# Side-chain recognition between a minibinder and BTB/POZ domain-containing protein 19

The target is isoform 2 of mammalian BTB/POZ domain-containing protein 19, possibly represented here by a single domain.

Target sequence: MEPLGLVVHGKAEPFSAALRSLVNNPRYSDVCFVVGQERQEVFAHRCLLACRCNFFQRLLGTEPGPGVPSPVVLSTVPTEAFLAVLEFLYTNSVKLYRHSVLEVLTAAVEYGLEELRELCLQFVVKVLDVDLVCEALQHFWRPRRADQEVRRSRPSWLTRWP

The binder is a helical miniprotein of 66 residues.

Starting sequence: PSEIRKKLEKGDDKFLYEAYIIAEKMVQRATESEYERMLRALEQNPEYAEIKEDIKRMWRERKARQ

Predicted structure:
């Protein structure tokens, strides 16, 4: 019998906990984000972001040259939602809450994180009620101010969709 | 329908798609009381006129299947 390789697995939770400890941790950090309206600093690790997310791969993949990295400004995402995105990217897990899930869903769509988007939608369905539907309409049916004026000319899918 | 959804996901309207999906899920599971409350909440804002008509259509289709 020729040698066969066997994949063996360590325990998932200690591995995940170790990676979670790096979320917003300046230790070994090589990128700093300035997040949300409060402009809160959030430390992160480029290798984890780039390997898990094509949006961050493209955002962070061009080096300005040797020197101190400049902060990356993410003004439209709240800090709580961004930290949830980081937790998901680092550990493949995230705790979702009704008060923030629509913002996490927004970030998942913006960053192209399809699995996180699906997980957020599953959570929304689990806790769905009339109030949450109305919140989701206010959140997603109303584009940004400039985009609101463009969207008042109506996207074609709303009027021509079968 | 998945082709149309993929097109909307790529365009500037990808957030409208999320709203539509959430509304569709609500219509699939709502009690009659919840449906009526949802329509009342939507009636006061003309921005929602088109999705309100889609919600009414989805409700009628659900009732026809039962």
């Amino acid at each position: 019998m020729e040698p066969l390789g066997l994949v063996v697995h360590g325990k998932a939770e200690p591995f995940s906990a170790a990676l979670r400890s790096l979320v917003n941790n300046p230790r070994y950090s090589d990128v700093c984000f300035v997040v949300g309206q409060e402009r809160q600093e959030v430390f992160a690790h480029r290798c984890l972001l780039a390997c898990r997310c094509n949006f961050f791969q493209r955002l962070l993949g061009t080096e300005p040259g040797p020197g101190v990295p400049s902060p990356v400004v993410l003004s439209t995402v709240p800090t709580e939602a961004f930290l949830a995105v980081l937790e998901f990217l680092y550990t493949n897990s995230v705790k979702l809450y009704r008060h923030s899930v629509l913002e996490v869903l927004t970030a998942a769509v913006e960053y192209g994180l399809e699995e996180l988007r699906e997980l957020c939608l599953q959570f929304v369905v689990k806790v769905l009620d009339v109030d949450l539907v109305c919140e989701a309409l206010q959140h997603f049916w109303r584009p940004r101010r400039a985009d609101q004026e463009v969207r008042r000319s109506r996207p074609s899918w709303l009027t021509r969709w079968p | 329908p998945s082709e149309i959804r993929k097109k909307l996901e790529k365009g500037d309207d990808k957030f409208l798609y999320e709203a539509y999906i959430i509304a569709e899920k609500m219509v699939q599971r709502a009690t009659e009381s919840e449906y009526e409350r949802m329509l009342r909440a939507l009636e006061q804002n003309p921005e929602y006129a088109e999705i309100k008509e889609d919600i009414k259509r989805m409700w009628r289709e659900r009732k026809a299947r039962q």

The site on the target is largely helical. It presents nonpolar side chains, including Val109, Leu121, Val133, Leu137 and Phe140, alongside charged ones such as Arg117. Loops contribute Leu128 and Trp141.

All structures and changes in binding described here come from computation, and none has been measured. Each variant is compared with the parent sequence, meaning the best design up to that point.

## 1. p.Arg29Phe

Binder Arg29, on helix 2, hydrogen-bonds to the backbone of target Val125 and rests against Leu128. Relative to the parent sequence, p.Arg29Phe is predicted to be highly detrimental to binding.

Phe29 finds no lasting contact, and the binder shifts position. The likely cost is the hydrogen bond, which a phenyl ring cannot donate. Arg29 is retained.

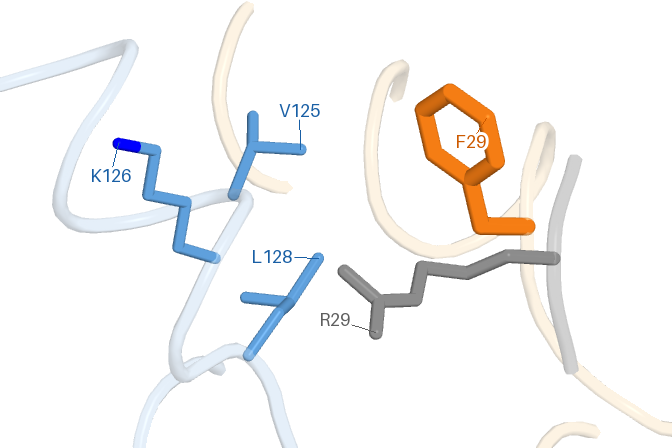
The p.Arg29Phe replacement beside target Val125, Lys126 and Leu128, with the old side chain in gray, the new one in orange and target residues in blue. Only one of the repeated predictions is pictured each time, with dashes for its possible hydrogen bonds; the text goes by what most predictions agree on, which may be fewer bonds.

## 2. p.Phe15Arg and p.Glu50Arg

Binder Phe15, on helix 2, lies against target Thr106, Val109, Glu110 and Phe140, while Glu50, on helix 4, has no regular partner. The expected effect of the two replacements on affinity is detrimental.

Arg15 still meets target Phe140 and hydrogen-bonds to the His139 backbone, but gives up the rest of the patch. Arg50 makes no stable contact. Lost aromatic packing is the plausible cause, although the replacements are not separated. Neither is kept.

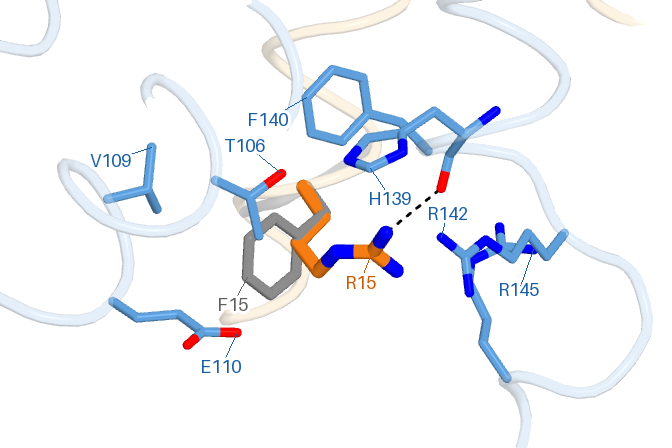
The p.Phe15Arg replacement among target Thr106, Val109, Glu110, His139 and Phe140.

## 3. p.Met26Asn and p.Ile51Asp

Binder Met26, on helix 2, contacts target Leu128, Asp129, Val130 and Val133. Binder Ile51, on helix 4, meets Leu137 and Trp141. Predicted affinity after both replacements stands far below that of the parent sequence.

The variant cannot be placed reliably on the target, so its contacts are unknown. Polar groups are costly to bury against nonpolar surfaces, which may explain the loss at either position or both. The parent sequence stands.

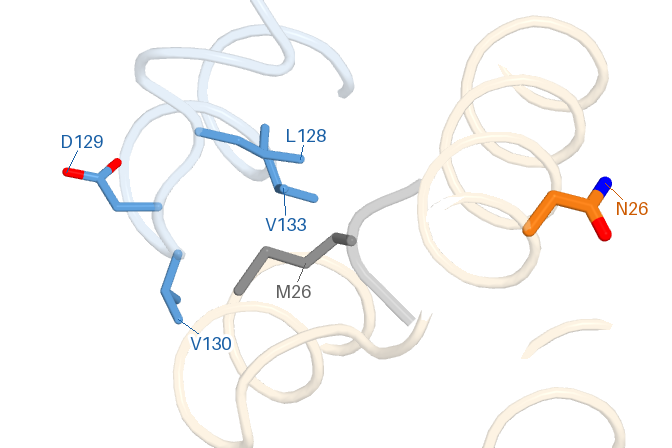
The p.Met26Asn replacement, overlaid on the parent's pose, near target Leu128, Asp129, Val130 and Val133.

## 4. p.Ile4Ala and p.Arg5Ala

Ile4 and Arg5, on binder helix 1, have no persistent contact with the target. Following their replacement by alanine, the binder is expected to bind about as strongly as before.

Neither alanine engages the target. Elsewhere, binder Met38 meets target Val133, and binder Tyr48 hydrogen-bonds to the Gln138 backbone. The two original side chains seem to contribute little, and the variant is not carried forward.

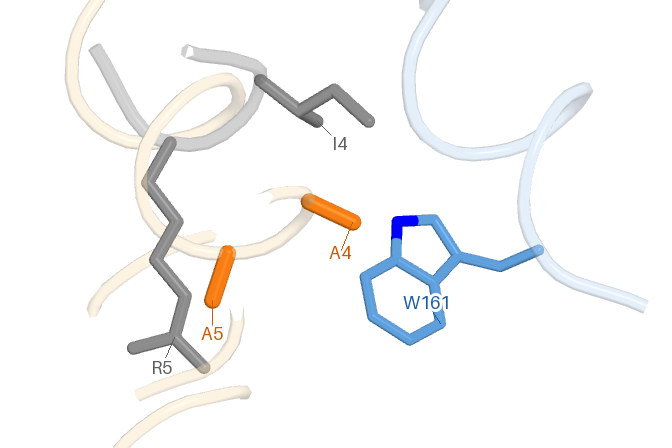
The p.Ile4Ala and p.Arg5Ala replacements with target Trp161, the parent overlaid on the new pose.

## 5. p.Leu8Tyr

Binder Leu8, on helix 1, touches target Trp161. With p.Leu8Tyr under evaluation, the modelled binder is about as tight as the parent sequence.

Tyr8 leans on target Trp141 instead, perhaps trading one tryptophan contact for another of similar worth. Leu8 stays.

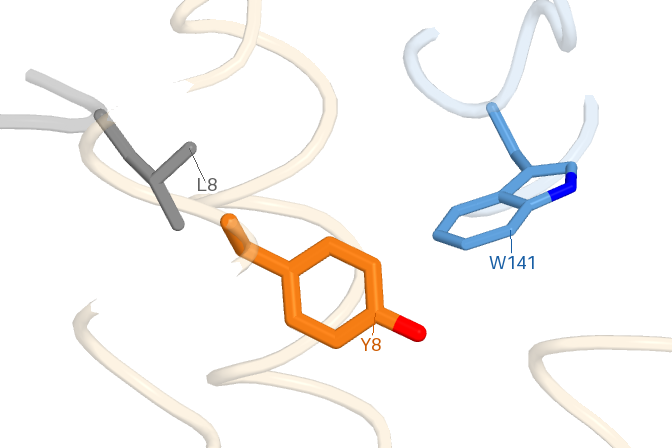
The p.Leu8Tyr replacement beside target Trp141, the parent overlaid on the new pose.

## 6. p.Ile4Met and p.Tyr48Ile

Binder Ile4 lacks a regular partner, whereas Tyr48, on helix 4, covers target Leu137 and Trp141. The paired replacements are predicted to be roughly neutral for binding.

Met4 reaches target Trp157, and Ile48 keeps both of the tyrosine's partners while adding Gln138. Binder Ile22 and Glu50 gain contacts with Phe140 and Trp141 respectively, but binder Leu42 leaves Leu137. Nonpolar bulk may suffice at position 48, though compensation by Met4 is possible. Neither replacement is adopted.

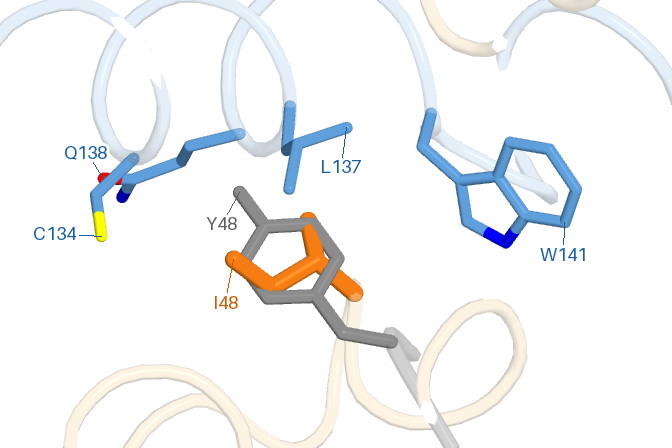
The p.Tyr48Ile replacement near target Leu137, Gln138 and Trp141, the parent overlaid on the new pose.

## 7. p.Leu8Val and p.Arg29Tyr

Binder Leu8 contacts target Trp161, and binder Arg29 engages Leu128 and the Val125 backbone. The computed effect of replacing both is detrimental to affinity.

Neither new residue holds a contact, and the pose changes, with binder Tyr48 gaining a hydrogen bond to the target's Gln138 backbone. As in variant 1, a ring appears to be a poor substitute for Arg29, although Val8 may contribute. The pair is dropped.

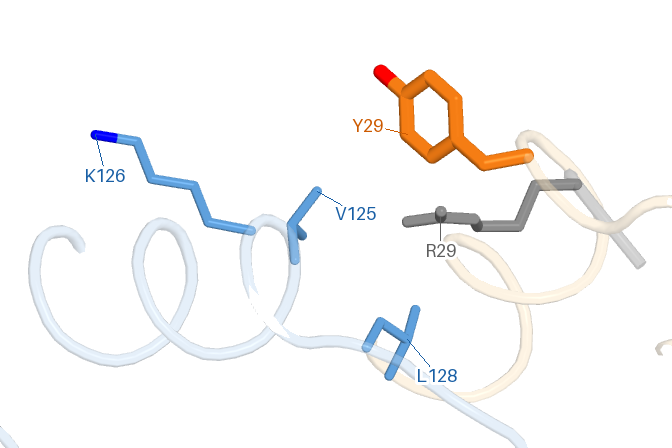
The p.Arg29Tyr replacement beside target Val125, Lys126 and Leu128.

## 8. p.Met38Leu and p.Glu47Asp

Binder Met38, on helix 3, only grazes target Val130 and Val133. Binder Glu47, on helix 4, makes a backbone hydrogen bond to Trp141. Predicted affinity after these replacements stands above that of the parent sequence.

Leu38 settles against target Val133. Asp47 preserves the hydrogen bond, touches Pro143 and forms a salt bridge with Arg145, while binder Leu42 loses Leu137. Firmer packing, the new ion pair or both could account for the gain. Both replacements enter the parent sequence.

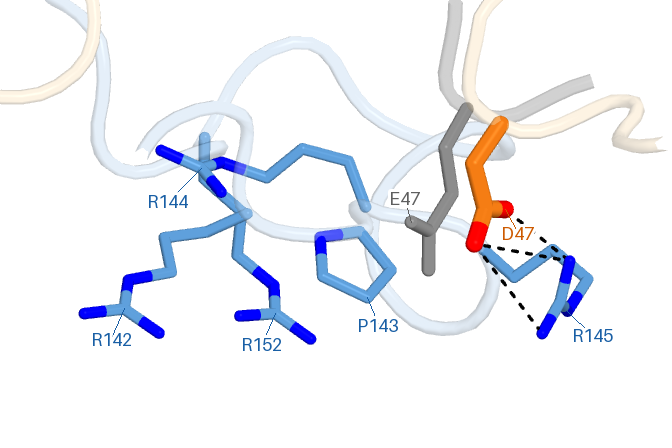
The p.Glu47Asp replacement near target Arg142, Pro143, Arg144 and Arg145.

## 9. p.Asp13Tyr and p.Met26Leu

In this parent, Asp13, in the loop before binder helix 2, has no stable contact. Binder Met26 lies against target Leu128, Asp129, Val130 and Val133. Following both replacements, the binder is predicted to bind more weakly.

Leu26 keeps the same neighbors, and Tyr13 reaches target Arg142 and Pro143. As the binder moves, its Tyr20 meets Trp161 and its Arg29 bonds to the Leu128 backbone, but its Glu18 loses packing against Arg117 and Phe140. The rearrangement may cost more than it returns, and either replacement could cause it. Neither is kept.

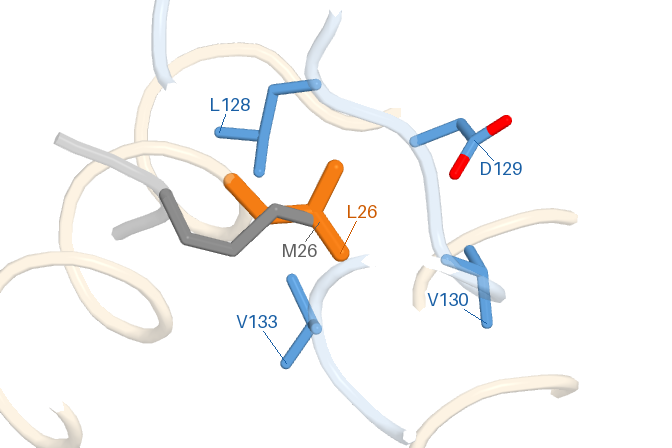
The p.Met26Leu replacement among target Leu128, Asp129, Val130 and Val133.

## 10. p.Asp13Asn

Here binder Asp13, with no regular partner, is replaced alone by its uncharged amide counterpart. The resulting binder is computed to be about as tight as the parent sequence.

Asn13 is likewise unengaged, and binder Asp47 slips off target Pro143. The charge at position 13 appears dispensable. The parent sequence is unchanged.

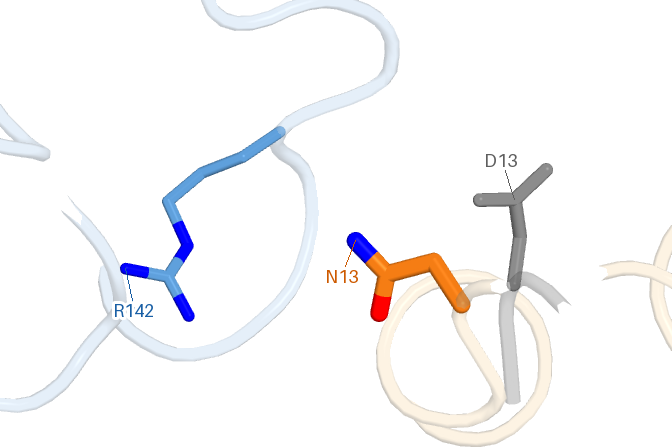
The p.Asp13Asn replacement with target Arg142, the parent overlaid on the new pose.

## 11. p.Glu18Asp

Binder Glu18, on helix 2, forms a salt bridge with target Arg117 and also lies against Leu105, Val109 and Phe140. Relative to the parent sequence, p.Glu18Asp is predicted to be beneficial for binding.

Asp18 maintains the salt bridge and now touches target Leu121. In the altered pose, binder Tyr20 meets Trp141, and binder Lys14 pairs with target Glu114, though it also approaches the like charge of Arg117. An acid shorter by one methylene may let the helix seat more favorably while conserving the ion pair. Asp18 is carried forward.

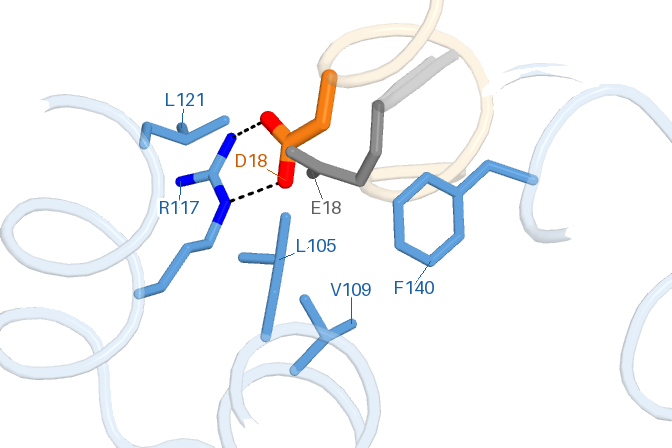
The p.Glu18Asp replacement among target Leu105, Val109, Arg117, Leu121 and Phe140.

## 12. p.Ile51Tyr

Binder Ile51 now rests on target Trp141 alone. The expected effect of p.Ile51Tyr on affinity is detrimental.

Tyr51 holds no contact, and the binder is displaced. Its Leu8 and Leu16 leave Trp141, its Phe15 exchanges Glu110 for Leu105, and its Leu42 and Tyr48 gain interactions with Leu137. The larger ring probably disturbs the aliphatic cluster around the target tryptophan. Ile51 is retained.

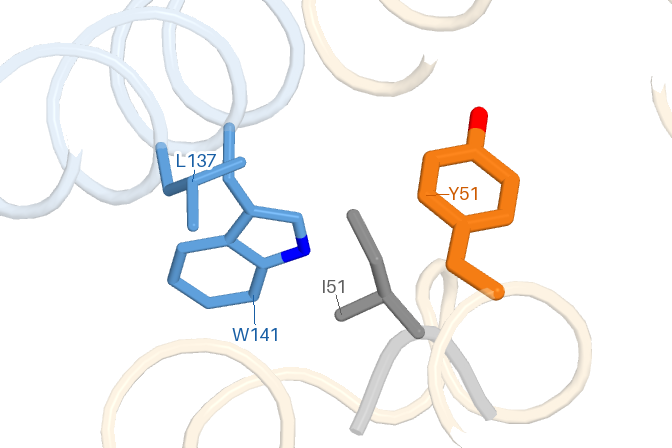
The p.Ile51Tyr replacement beside target Leu137 and Trp141.

## 13. p.Ile4Leu

Binder Ile4 still has no lasting contact with the target. Modelled affinity after p.Ile4Leu stands above that of the parent sequence.

Leu4 merely brushes target Trp141, while binder Leu16 gains Arg142 and binder Tyr20 loses Trp141. These contacts do not clearly explain the gain, and the earlier pairs containing Ala4 or Met4 show no such benefit. Leu4 joins the parent sequence.

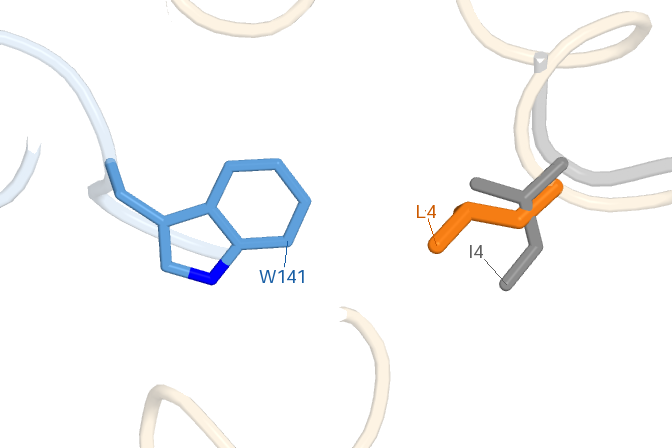
The p.Ile4Leu replacement near target Trp141.

## 14. p.Tyr17Asp and p.Lys25Leu

On binder helix 2, Tyr17 makes glancing contact with target Arg117, and Lys25 lies against Val125. Following both replacements, the binder is expected to hold the target more weakly.

Asp17 forms a salt bridge with target Arg151, and Leu25 stays on Val125. The repositioned binder gains packing through Tyr20, Arg29 and Leu38, but its Leu8 leaves Trp141 and its Lys14 parts from both Glu114 and Arg117. One ion pair is thus traded for another, and the lost interactions may outweigh the new ones. The individual effects are unresolved, and neither replacement is kept.

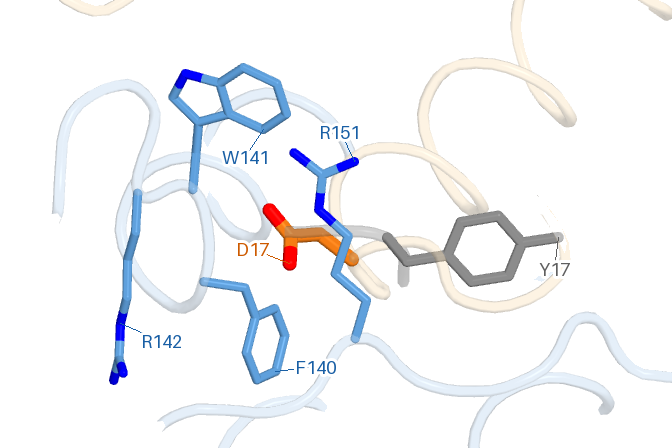
The p.Tyr17Asp replacement near target Phe140, Trp141, Arg142 and Arg151, the parent overlaid on the new pose.

## 15. p.Asp13Leu

The replacement under evaluation puts leucine in place of binder Asp13, which has no stable target contact. The result is predicted to be a looser binder than the parent sequence.

Leu13 scarcely reaches target Ala146, and binder Leu16 loses Arg142. A bulky hydrophobic residue with little to bury may suit this loop poorly, a reading that also fits the Tyr13 and Asn13 variants. Asp13 stays.

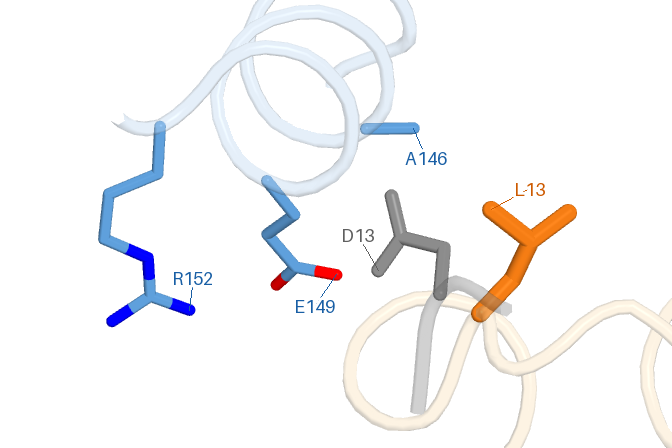
The p.Asp13Leu replacement near target Ala146, Glu149 and Arg152.

## 16. p.Phe15Leu and p.Ile22Trp

Binder Phe15 covers target Thr106, Val109, Glu110 and Phe140, while binder Ile22 sits among Leu121, Val124, Val133 and Ala136. Together the replacements are predicted to be detrimental to binding.

Leu15 gives up target Thr106 and Glu110 for Leu105. Trp22 leaves Val133 and extends to Leu102, Leu105 and Leu128. Binder Leu4, Ala19 and Tyr20 gain contacts, but Lys14 loses target Val109 and Glu114, and Leu16 loses target Arg142. The indole may crowd its pocket, or leucine may underfill the space left by Phe15. Neither is adopted.

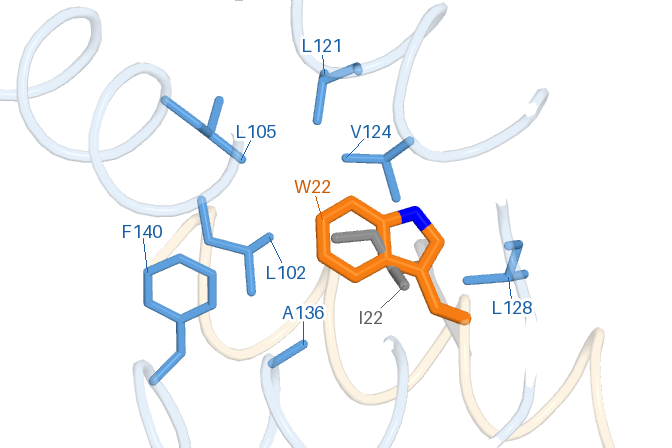
The p.Ile22Trp replacement among target Leu102, Leu105, Leu121, Val124, Leu128 and Ala136.

## 17. p.Asp13Ser

Binder Asp13 remains without a regular partner in the parent sequence. No appreciable effect on affinity is expected from p.Asp13Ser.

Ser13 makes no persistent contact either, which supports the inference that this loop accepts small polar residues regardless of charge. Asp13 is retained.

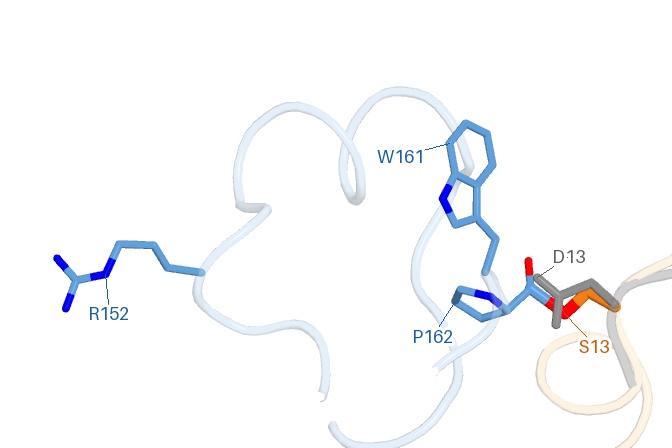
The p.Asp13Ser replacement with target Arg152, Trp161 and Pro162.

## The resulting design

The best design is variant 13, which combines p.Ile4Leu, p.Glu18Asp, p.Met38Leu and p.Glu47Asp. Its predicted binding is far stronger than that of the starting sequence.

Final sequence: PSELRKKLEKGDDKFLYDAYIIAEKMVQRATESEYERLLRALEQNPDYAEIKEDIKRMWRERKARQ

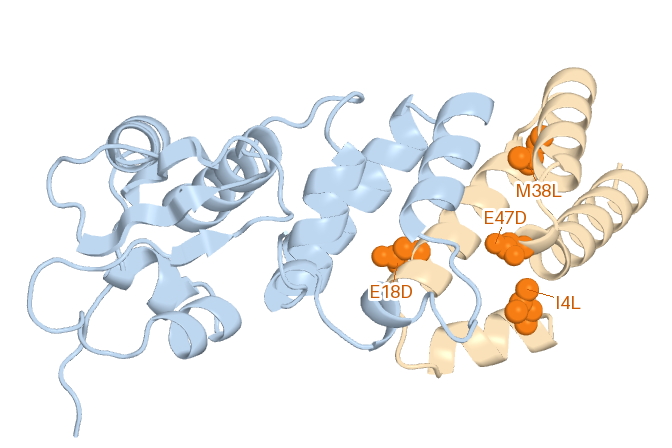
The whole final complex, with the target in pale blue, the binder in pale orange and the side chains that differ from the start as orange spheres.

## What this target wants from a binder

The predictions favor a nonpolar face on binder helix 2, with Phe15 over target Val109 and Phe140, Ile22 between Leu121 and Ala136, and Met26 beside Leu128 and Val133. They also favor enclosing target Trp141 with binder Leu8, Leu16, Tyr48 and Ile51. Leucine is preferred at binder position 4, for unclear reasons, and at position 38 when accompanied by Asp47.

The favored polar partners are binder Arg29 for the Val125 backbone and the short acids Asp18 and Asp47 for target Arg117 and Arg145. Binder Lys14 and Arg37 add modelled salt bridges to Glu114 and Asp131, and loop position 13 is best left small and polar.

Single replacements argue against phenylalanine at binder position 29, tyrosine at 51 and leucine at 13. Paired replacements argue, less decisively, against polar or charged residues at 15, 26 and 51 and against tryptophan at 22. Added contacts alone are a poor guide at this site, where every predicted gain comes from conservative replacements that keep a side chain's chemistry and adjust its length or branching.